# Antibody Fv variants against the Fe-S assembly protein IscX

This site on IscX posed a problem of mixed chemistry. Its helices and loops placed nonpolar side chains among threonines, charged residues and exposed backbone groups. A binder had to cover the nonpolar surface while leaving the polar groups with either water or a hydrogen-bonding partner.

Target sequence: MSLFWDDTYEIAAALIQSHPEQDPLEVPFTTLHKWITELAEFDDDPNSASEAKLEAIQMAWYEEATG

Starting Fv: VH: EVQLVESGGGLVQPGGSLRLSCAASGFTISSADMNWVRQAPGKGLEWVGEISLESVRGTTHYAESVKGRFTISRDDSKNSLYLQMNSLKTEDTAVYYCARAKFDYYGDSSDDYLMDPWGQGTTVTVSS VL: DIVMTQTPLSLSVTPGQPASISCKSSQSLLFIDDFSLLNWVLQKPGQSPQRLIYEASNRDSGVPDRFSGSGSGTDFTLKISRVEAEDVGVYYCMQNLGWPTFGQGTKLEIK

Folding the sequences together gives this model.
Amino acid sequence: MSLFWDDTYEIAAALIQSHPEQDPLEVPFTTLHKWITELAEFDDDPNSASEAKLEAIQMAWYEEATG
Amino acid sequence: EVQLVESGGGLVQPGGSLRLSCAASGFTISSADMNWVRQAPGKGLEWVGEISLESVRGTTHYAESVKGRFTISRDDSKNSLYLQMNSLKTEDTAVYYCARAKFDYYGDSSDDYLMDPWGQGTTVTVSS
Amino acid sequence: DIVMTQTPLSLSVTPGQPASISCKSSQSLLFIDDFSLLNWVLQKPGQSPQRLIYEASNRDSGVPDRFSGSGSGTDFTLKISRVEAEDVGVYYCMQNLGWPTFGQGTKLEIK
Repeated sequence: MSLFWDDTYEIAAALIQSHPEQDPLEVPFTTLHKWITELAEFDDDPNSASEAKLEAIQMAWYEEATG
Repeated sequence: EVQLVESGGGLVQPGGSLRLSCAASGFTISSADMNWVRQAPGKGLEWVGEISLESVRGTTHYAESVKGRFTISRDDSKNSLYLQMNSLKTEDTAVYYCARAKFDYYGDSSDDYLMDPWGQGTTVTVSS
Repeated sequence: DIVMTQTPLSLSVTPGQPASISCKSSQSLLFIDDFSLLNWVLQKPGQSPQRLIYEASNRDSGVPDRFSGSGSGTDFTLKISRVEAEDVGVYYCMQNLGWPTFGQGTKLEIK
């Protein structure tokens, strides 16, 4: 079960599981980037992040954590 | 040449308000994470807060010591960053610097996520 | 918050002699590809801060090669191989992995 940068909602679900008490909007993009690349299922190029992708993942994480 | 120039410092009484400005040249301020850092007399550097770049919402974050009292904003038409300081305390006395930071894997290595440039600073004195 | 601790807080060095400053973080600063998001900044007397070293070991443009940074994770060192009069000032380590935080500063003086 591999995760790639474009798997926005799947990454968000993994972040909820690994950081269940974290407010997603309080995570700097540098920390968020690091945490995504440390997910066990992450199998994309760790250097192919962009701020747009990180923002999309953060928002999906926020929506799923509060929904 | 990339430059930041702060202004708006001065003497203010406790409980007062003051607005600092930071004029940017040589880059577009909305394309960077912008920070305020202060230095109390004879003390070290203390991060005050950040406004993120506009393409990722332009959200703001603050140090606990100023949360609820200070507000960071920017005005793209003037290429300027602002710090609105309310309910000022004597411990807010400091030189205030603005500084650029950005996270960018695709830029020059000199642009890696660090504070550069820094402005020259503007002095805020909170005293009766 | 990630706490940055510098030692020593003050150095007095004879011109031409080496100097070494330690910085420790309360959490690992390792980023992707084993880079550490640790920076060194110098504030010369009467001036605003200026960057020296980024990613723990990379000298910024125009910084003399007598300055070197080393370390990874939580333990970092800034070295000056031969101190010159122009090197006086306060040296700060700082990190950008979390919300930015600074060490207390190390004041370098000429003996």

HC and LC denote the binder's heavy and light chains, and numbering is sequential along each chain rather than by an antibody scheme. All structures and binding outcomes came from computation, not experiment. Each candidate was built from, and compared with, the best design up to that point, called the working design.

## The HC loops and neighbouring LC positions

The first candidate combined F to Y at HC position 103, L to T at LC position 37 and G to F at LC position 98. Predicted binding was far weaker. HC F103 had rested against target T30, H33 and L54, LC L37 had met target T30, and LC G98 had grazed target P28 and T31. The candidate could not be placed reliably on the target. An added hydroxyl, lost nonpolar surface or crowding at the former glycine could each have mattered, but none was isolated, and the starting design was kept.

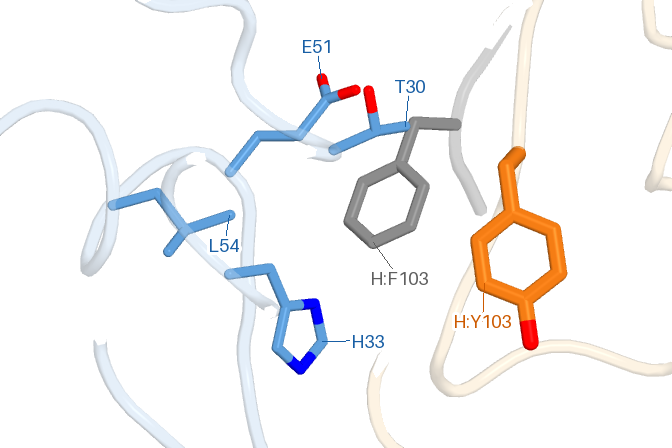
F to Y at HC position 103, overlaid on the earlier pose near target T30, H33, E51 and L54, with the old side chain gray, the new one orange and the target residues blue. Dashes in these pictures mark polar contacts in a single prediction; the text counts only contacts that most of the models share.

Swapping Y to Q at HC position 105 was predicted to be very harmful. The CDR-H3 tyrosine had lain against target H33, and no dependable binding mode emerged with glutamine. A flexible amide probably could not replace the ring's flat surface, and the swap was dropped.

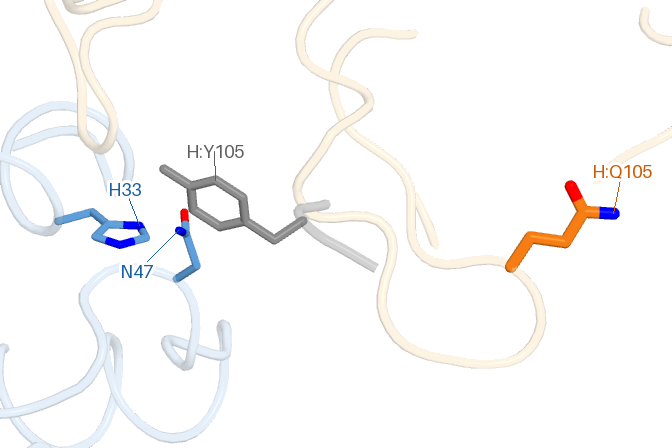
Y to Q at HC position 105, overlaid on the earlier pose beside target H33 and N47.

With L to R at HC position 53, predicted binding was essentially unchanged. The CDR-H2 leucine had leaned on target E51, whereas arginine formed salt bridges with target E51 and E55 and reached F29. HC S55 gained a hydrogen bond to target E55, but HC R57 stopped packing there and LC W99 lost its bond to the target E26 backbone. Gains and losses apparently cancelled, and leucine stayed.

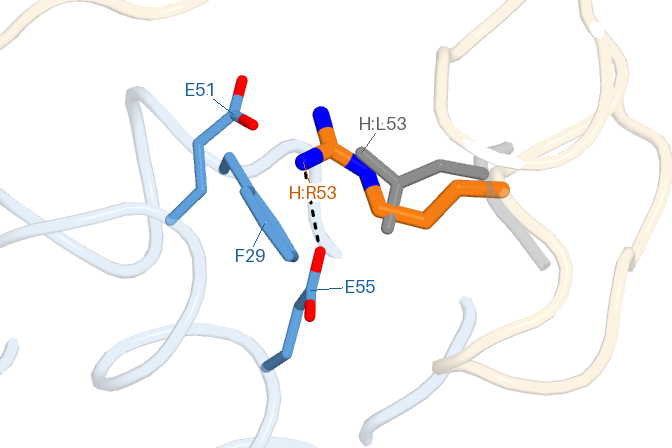
L to R at HC position 53 with target F29, E51 and E55, the old binder overlaid on the new pose.

A candidate carrying Y to Q at HC position 113 was predicted to bind much worse. The tyrosine had covered target T30, and without it the complex could not be modelled with confidence. The ring may have supported CDR-H3 as well as touching the target. It was retained.

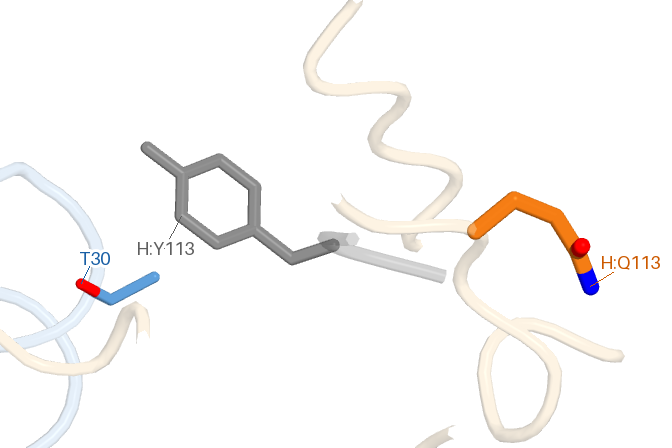
Y to Q at HC position 113, overlaid on the earlier pose beside target T30.

The swap of S to R at HC position 52 was predicted to be very helpful. Serine had made no consistent contact, but arginine lay against target F29 and hydrogen-bonded to target Q58. Its long aliphatic stem and polar tip seemed to suit this mixed surface, outweighing the loss of packing between HC R57 and target E55. This candidate became the working design.

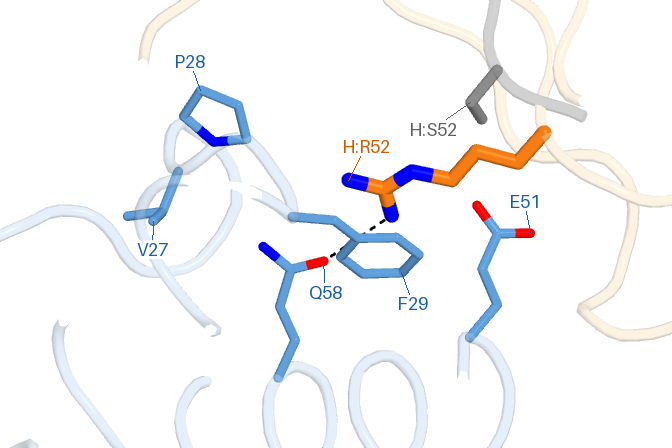
S to R at HC position 52 with target V27, P28, F29, E51 and Q58.

The next candidate joined S to G at HC position 109, D to L at HC position 111 and N to L at LC position 96. It was predicted to bind better. Neither HC position had engaged the target steadily before. HC L111 now nestled against target H33 and N47, bonding to N47 through its backbone, while HC G109 only brushed that residue. LC position 96 kept its backbone hydrogen bond to target T30. Elsewhere, HC R52 gained a bond to the target V27 backbone and HC F103 reached target F29. The new packing by HC L111 was a plausible contributor, but no swap was tested alone. All three were carried forward.

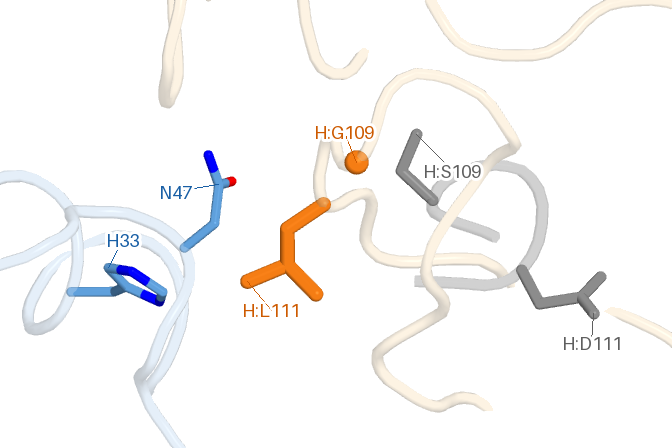
D to L at HC position 111 and S to G at HC position 109 with target H33 and N47, the old binder overlaid on the new pose.

## Around the target helices

Changing L to I at LC position 37 made predicted binding weaker. Both isomers touched target T30, so the contacts did not explain the difference. Isoleucine's branch near the backbone may have fitted CDR-L1 less comfortably, and leucine was kept.

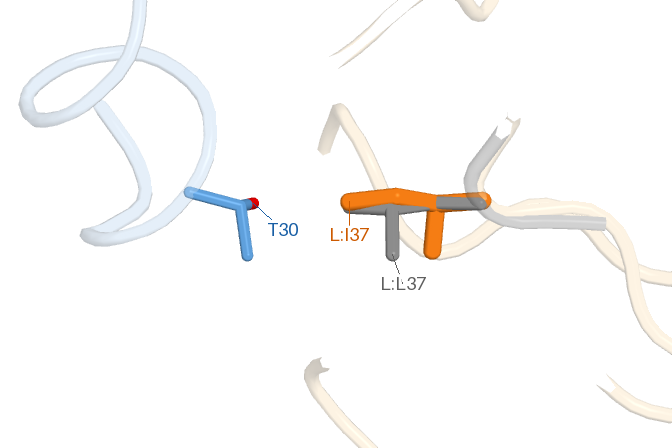
L to I at LC position 37 beside target T30.

After a swap of V to F at HC position 56, predicted binding was much weaker. Valine had fitted against target E51, A52 and E55. The ring instead met target F29 and E55, and the salt bridge from HC R57 to target E55 disappeared. The extra bulk probably disturbed the seating of CDR-H2, and the swap was discarded.

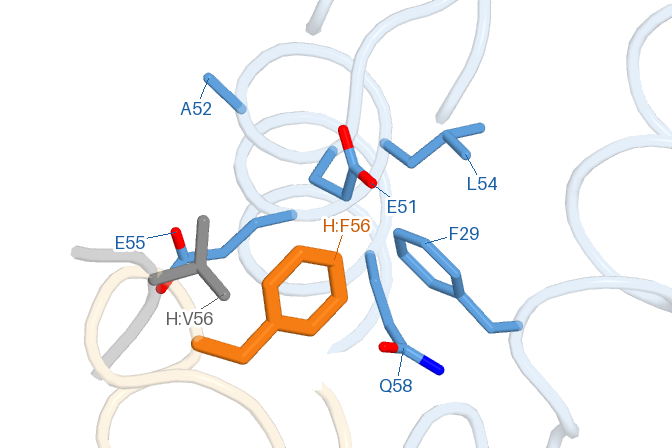
V to F at HC position 56 with target F29, E51, A52, L54, E55 and Q58.

The swap of D to H at HC position 112 was predicted to be helpful. Neither residue contacted the target steadily, so the effect was presumably indirect, perhaps through loop shape or reduced negative charge near an acidic protein. HC Y105 gained a hydrogen bond to the target A49 backbone, HC V56 met target F29, and HC D33 no longer sat close to the like-charged target E51. Although LC I32 lost contact with target T37 and LC D33 lost its bond to target N47, this candidate became the working design.

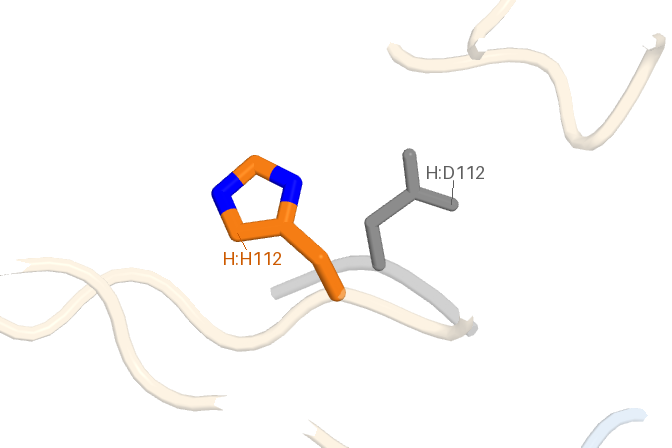
D to H at HC position 112, with no target residue near enough to be drawn.

## The LC loops and CDR-H2

One candidate made three LC swaps: F to Q at position 31, I to N at position 32 and W to L at position 99. Together they were predicted to be very harmful. LC F31 had covered target T30 and H33, LC I32 had met target H33, P46 and N47, and LC W99 had lain over target E26 and P28 while bonding to the E26 backbone. No reliable pose remained. Lost nonpolar surface was a likely cause, though the swaps could not be separated, and none was kept.

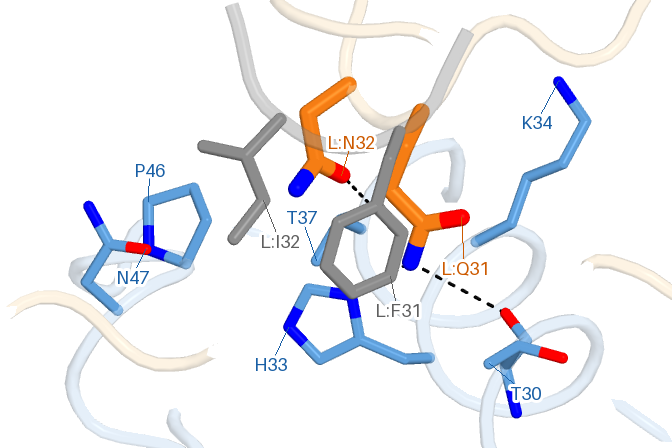
I to N at LC position 32 and F to Q at LC position 31 with target T30, H33, K34, T37, P46 and N47.

Another combined L to Y at HC position 53, L to T at LC position 97 and W to L at LC position 99, and was predicted to bind far worse. HC Y53 still touched target E51 and added F29. LC T97 preserved the backbone bonds to target T30 and T31 but lacked leucine's packing against T30 and K34. LC L99 kept target P28 but lost E26. Thinner LC contacts may have been responsible, although CDR-H2 contacts also shifted. The working design stood.

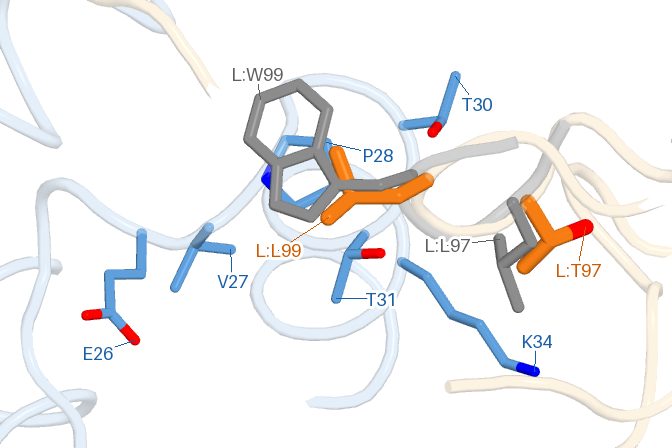
L to T at LC position 97 and W to L at LC position 99 with target E26, V27, P28, T30, T31 and K34.

Alone, W to Q at LC position 99 gave weaker predicted binding. Glutamine merely skimmed target E26 and P28 and did not reproduce the indole's hydrogen bond. A new bond from HC H61 to the target L25 backbone apparently did not compensate, and the swap was set aside.

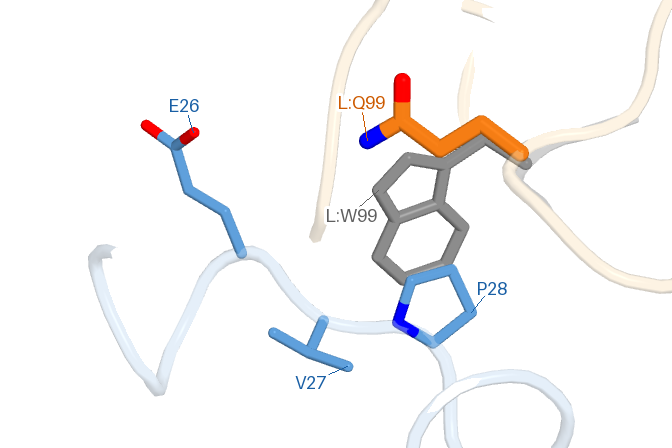
W to Q at LC position 99 with target E26, V27 and P28.

With W to G at LC position 99, the candidate was predicted to bind much worse. Only a glancing contact with target P28 survived there. HC T59 gained contacts with target L25, but HC R57 lost its salt bridge to target E55. Together with the glutamine result, this suggested that the indole's breadth and hydrogen bond helped seat the Fv. Tryptophan stayed.

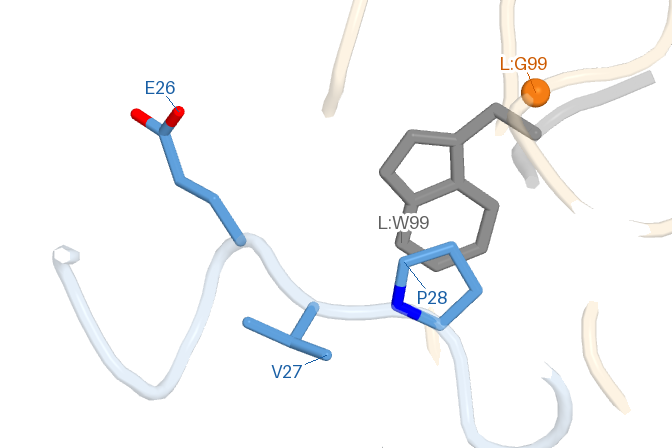
W to G at LC position 99 with target E26, V27 and P28.

Swapping L to Q at LC position 37 was predicted to be harmless, with no clear gain. Glutamine gave up steady contact with target T30, while LC D33 regained its hydrogen bond to target N47 and LC I32 ceased to pack on that residue. Because isoleucine had kept the T30 contact yet fared worse, that contact seemed not to decide the outcome here. The working design kept leucine.

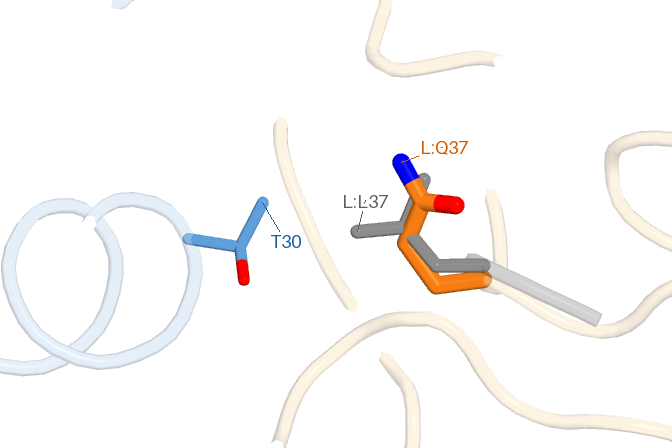
L to Q at LC position 37 beside target T30.

The swap of V to F at HC position 56 was repeated, now alongside HC H112, and predicted binding was weaker. Valine had touched target F29, E51 and E55, whereas phenylalanine lay against E55 and M59 and bonded to E55 through its backbone. The salt bridge from HC R57 to target E55 was again lost, consistent with a ring too bulky for this position. Valine remained.

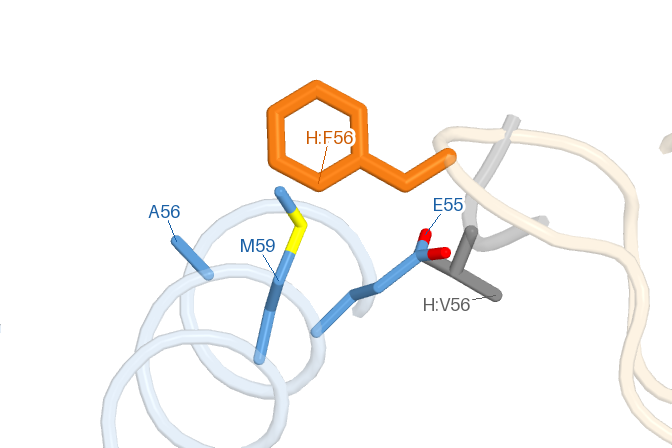
V to F at HC position 56 with target E55, A56 and M59, the old binder overlaid on the new pose.

## The whole interface

The best design carried S to R at HC position 52, S to G at HC position 109, D to L at HC position 111, D to H at HC position 112 and N to L at LC position 96. It was predicted to bind far better than the start, with a confidently modelled interface.

Final Fv: VH: EVQLVESGGGLVQPGGSLRLSCAASGFTISSADMNWVRQAPGKGLEWVGEIRLESVRGTTHYAESVKGRFTISRDDSKNSLYLQMNSLKTEDTAVYYCARAKFDYYGDGSLHYLMDPWGQGTTVTVSS VL: DIVMTQTPLSLSVTPGQPASISCKSSQSLLFIDDFSLLNWVLQKPGQSPQRLIYEASNRDSGVPDRFSGSGSGTDFTLKISRVEAEDVGVYYCMQLLGWPTFGQGTKLEIK

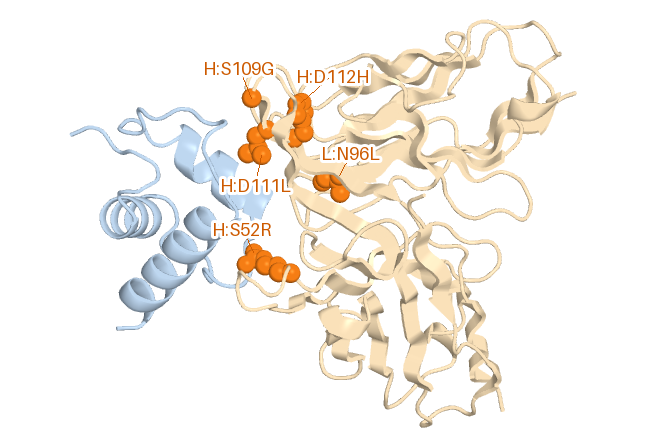
The final complex, with the target pale blue, the binder pale orange and the side chains that differ from the start as orange spheres.

The predictions favored aromatic side chains at several positions: tryptophan at LC 99 over target E26 and P28, tyrosine at HC 113 against target T30, and tyrosine at HC 105 bonding to the backbone of target N47 and A49. In CDR-H2 they favored a long arginine at HC 52, spanning target V27, F29 and Q58, and a compact valine at HC 56 beside the salt bridge from HC R57 to target E55. Histidine was preferred to aspartate at HC 112. The nonpolar HC F103, HC L111, LC F31, LC I32 and LC L97 also lined the interface, but were tested only in combinations.

The predictions disfavored glutamine at HC 105 or 113, smaller side chains at LC 99, phenylalanine at HC 56 and isoleucine at LC 37, where glutamine was tolerated. Adding salt bridges at HC 53 brought no net predicted benefit.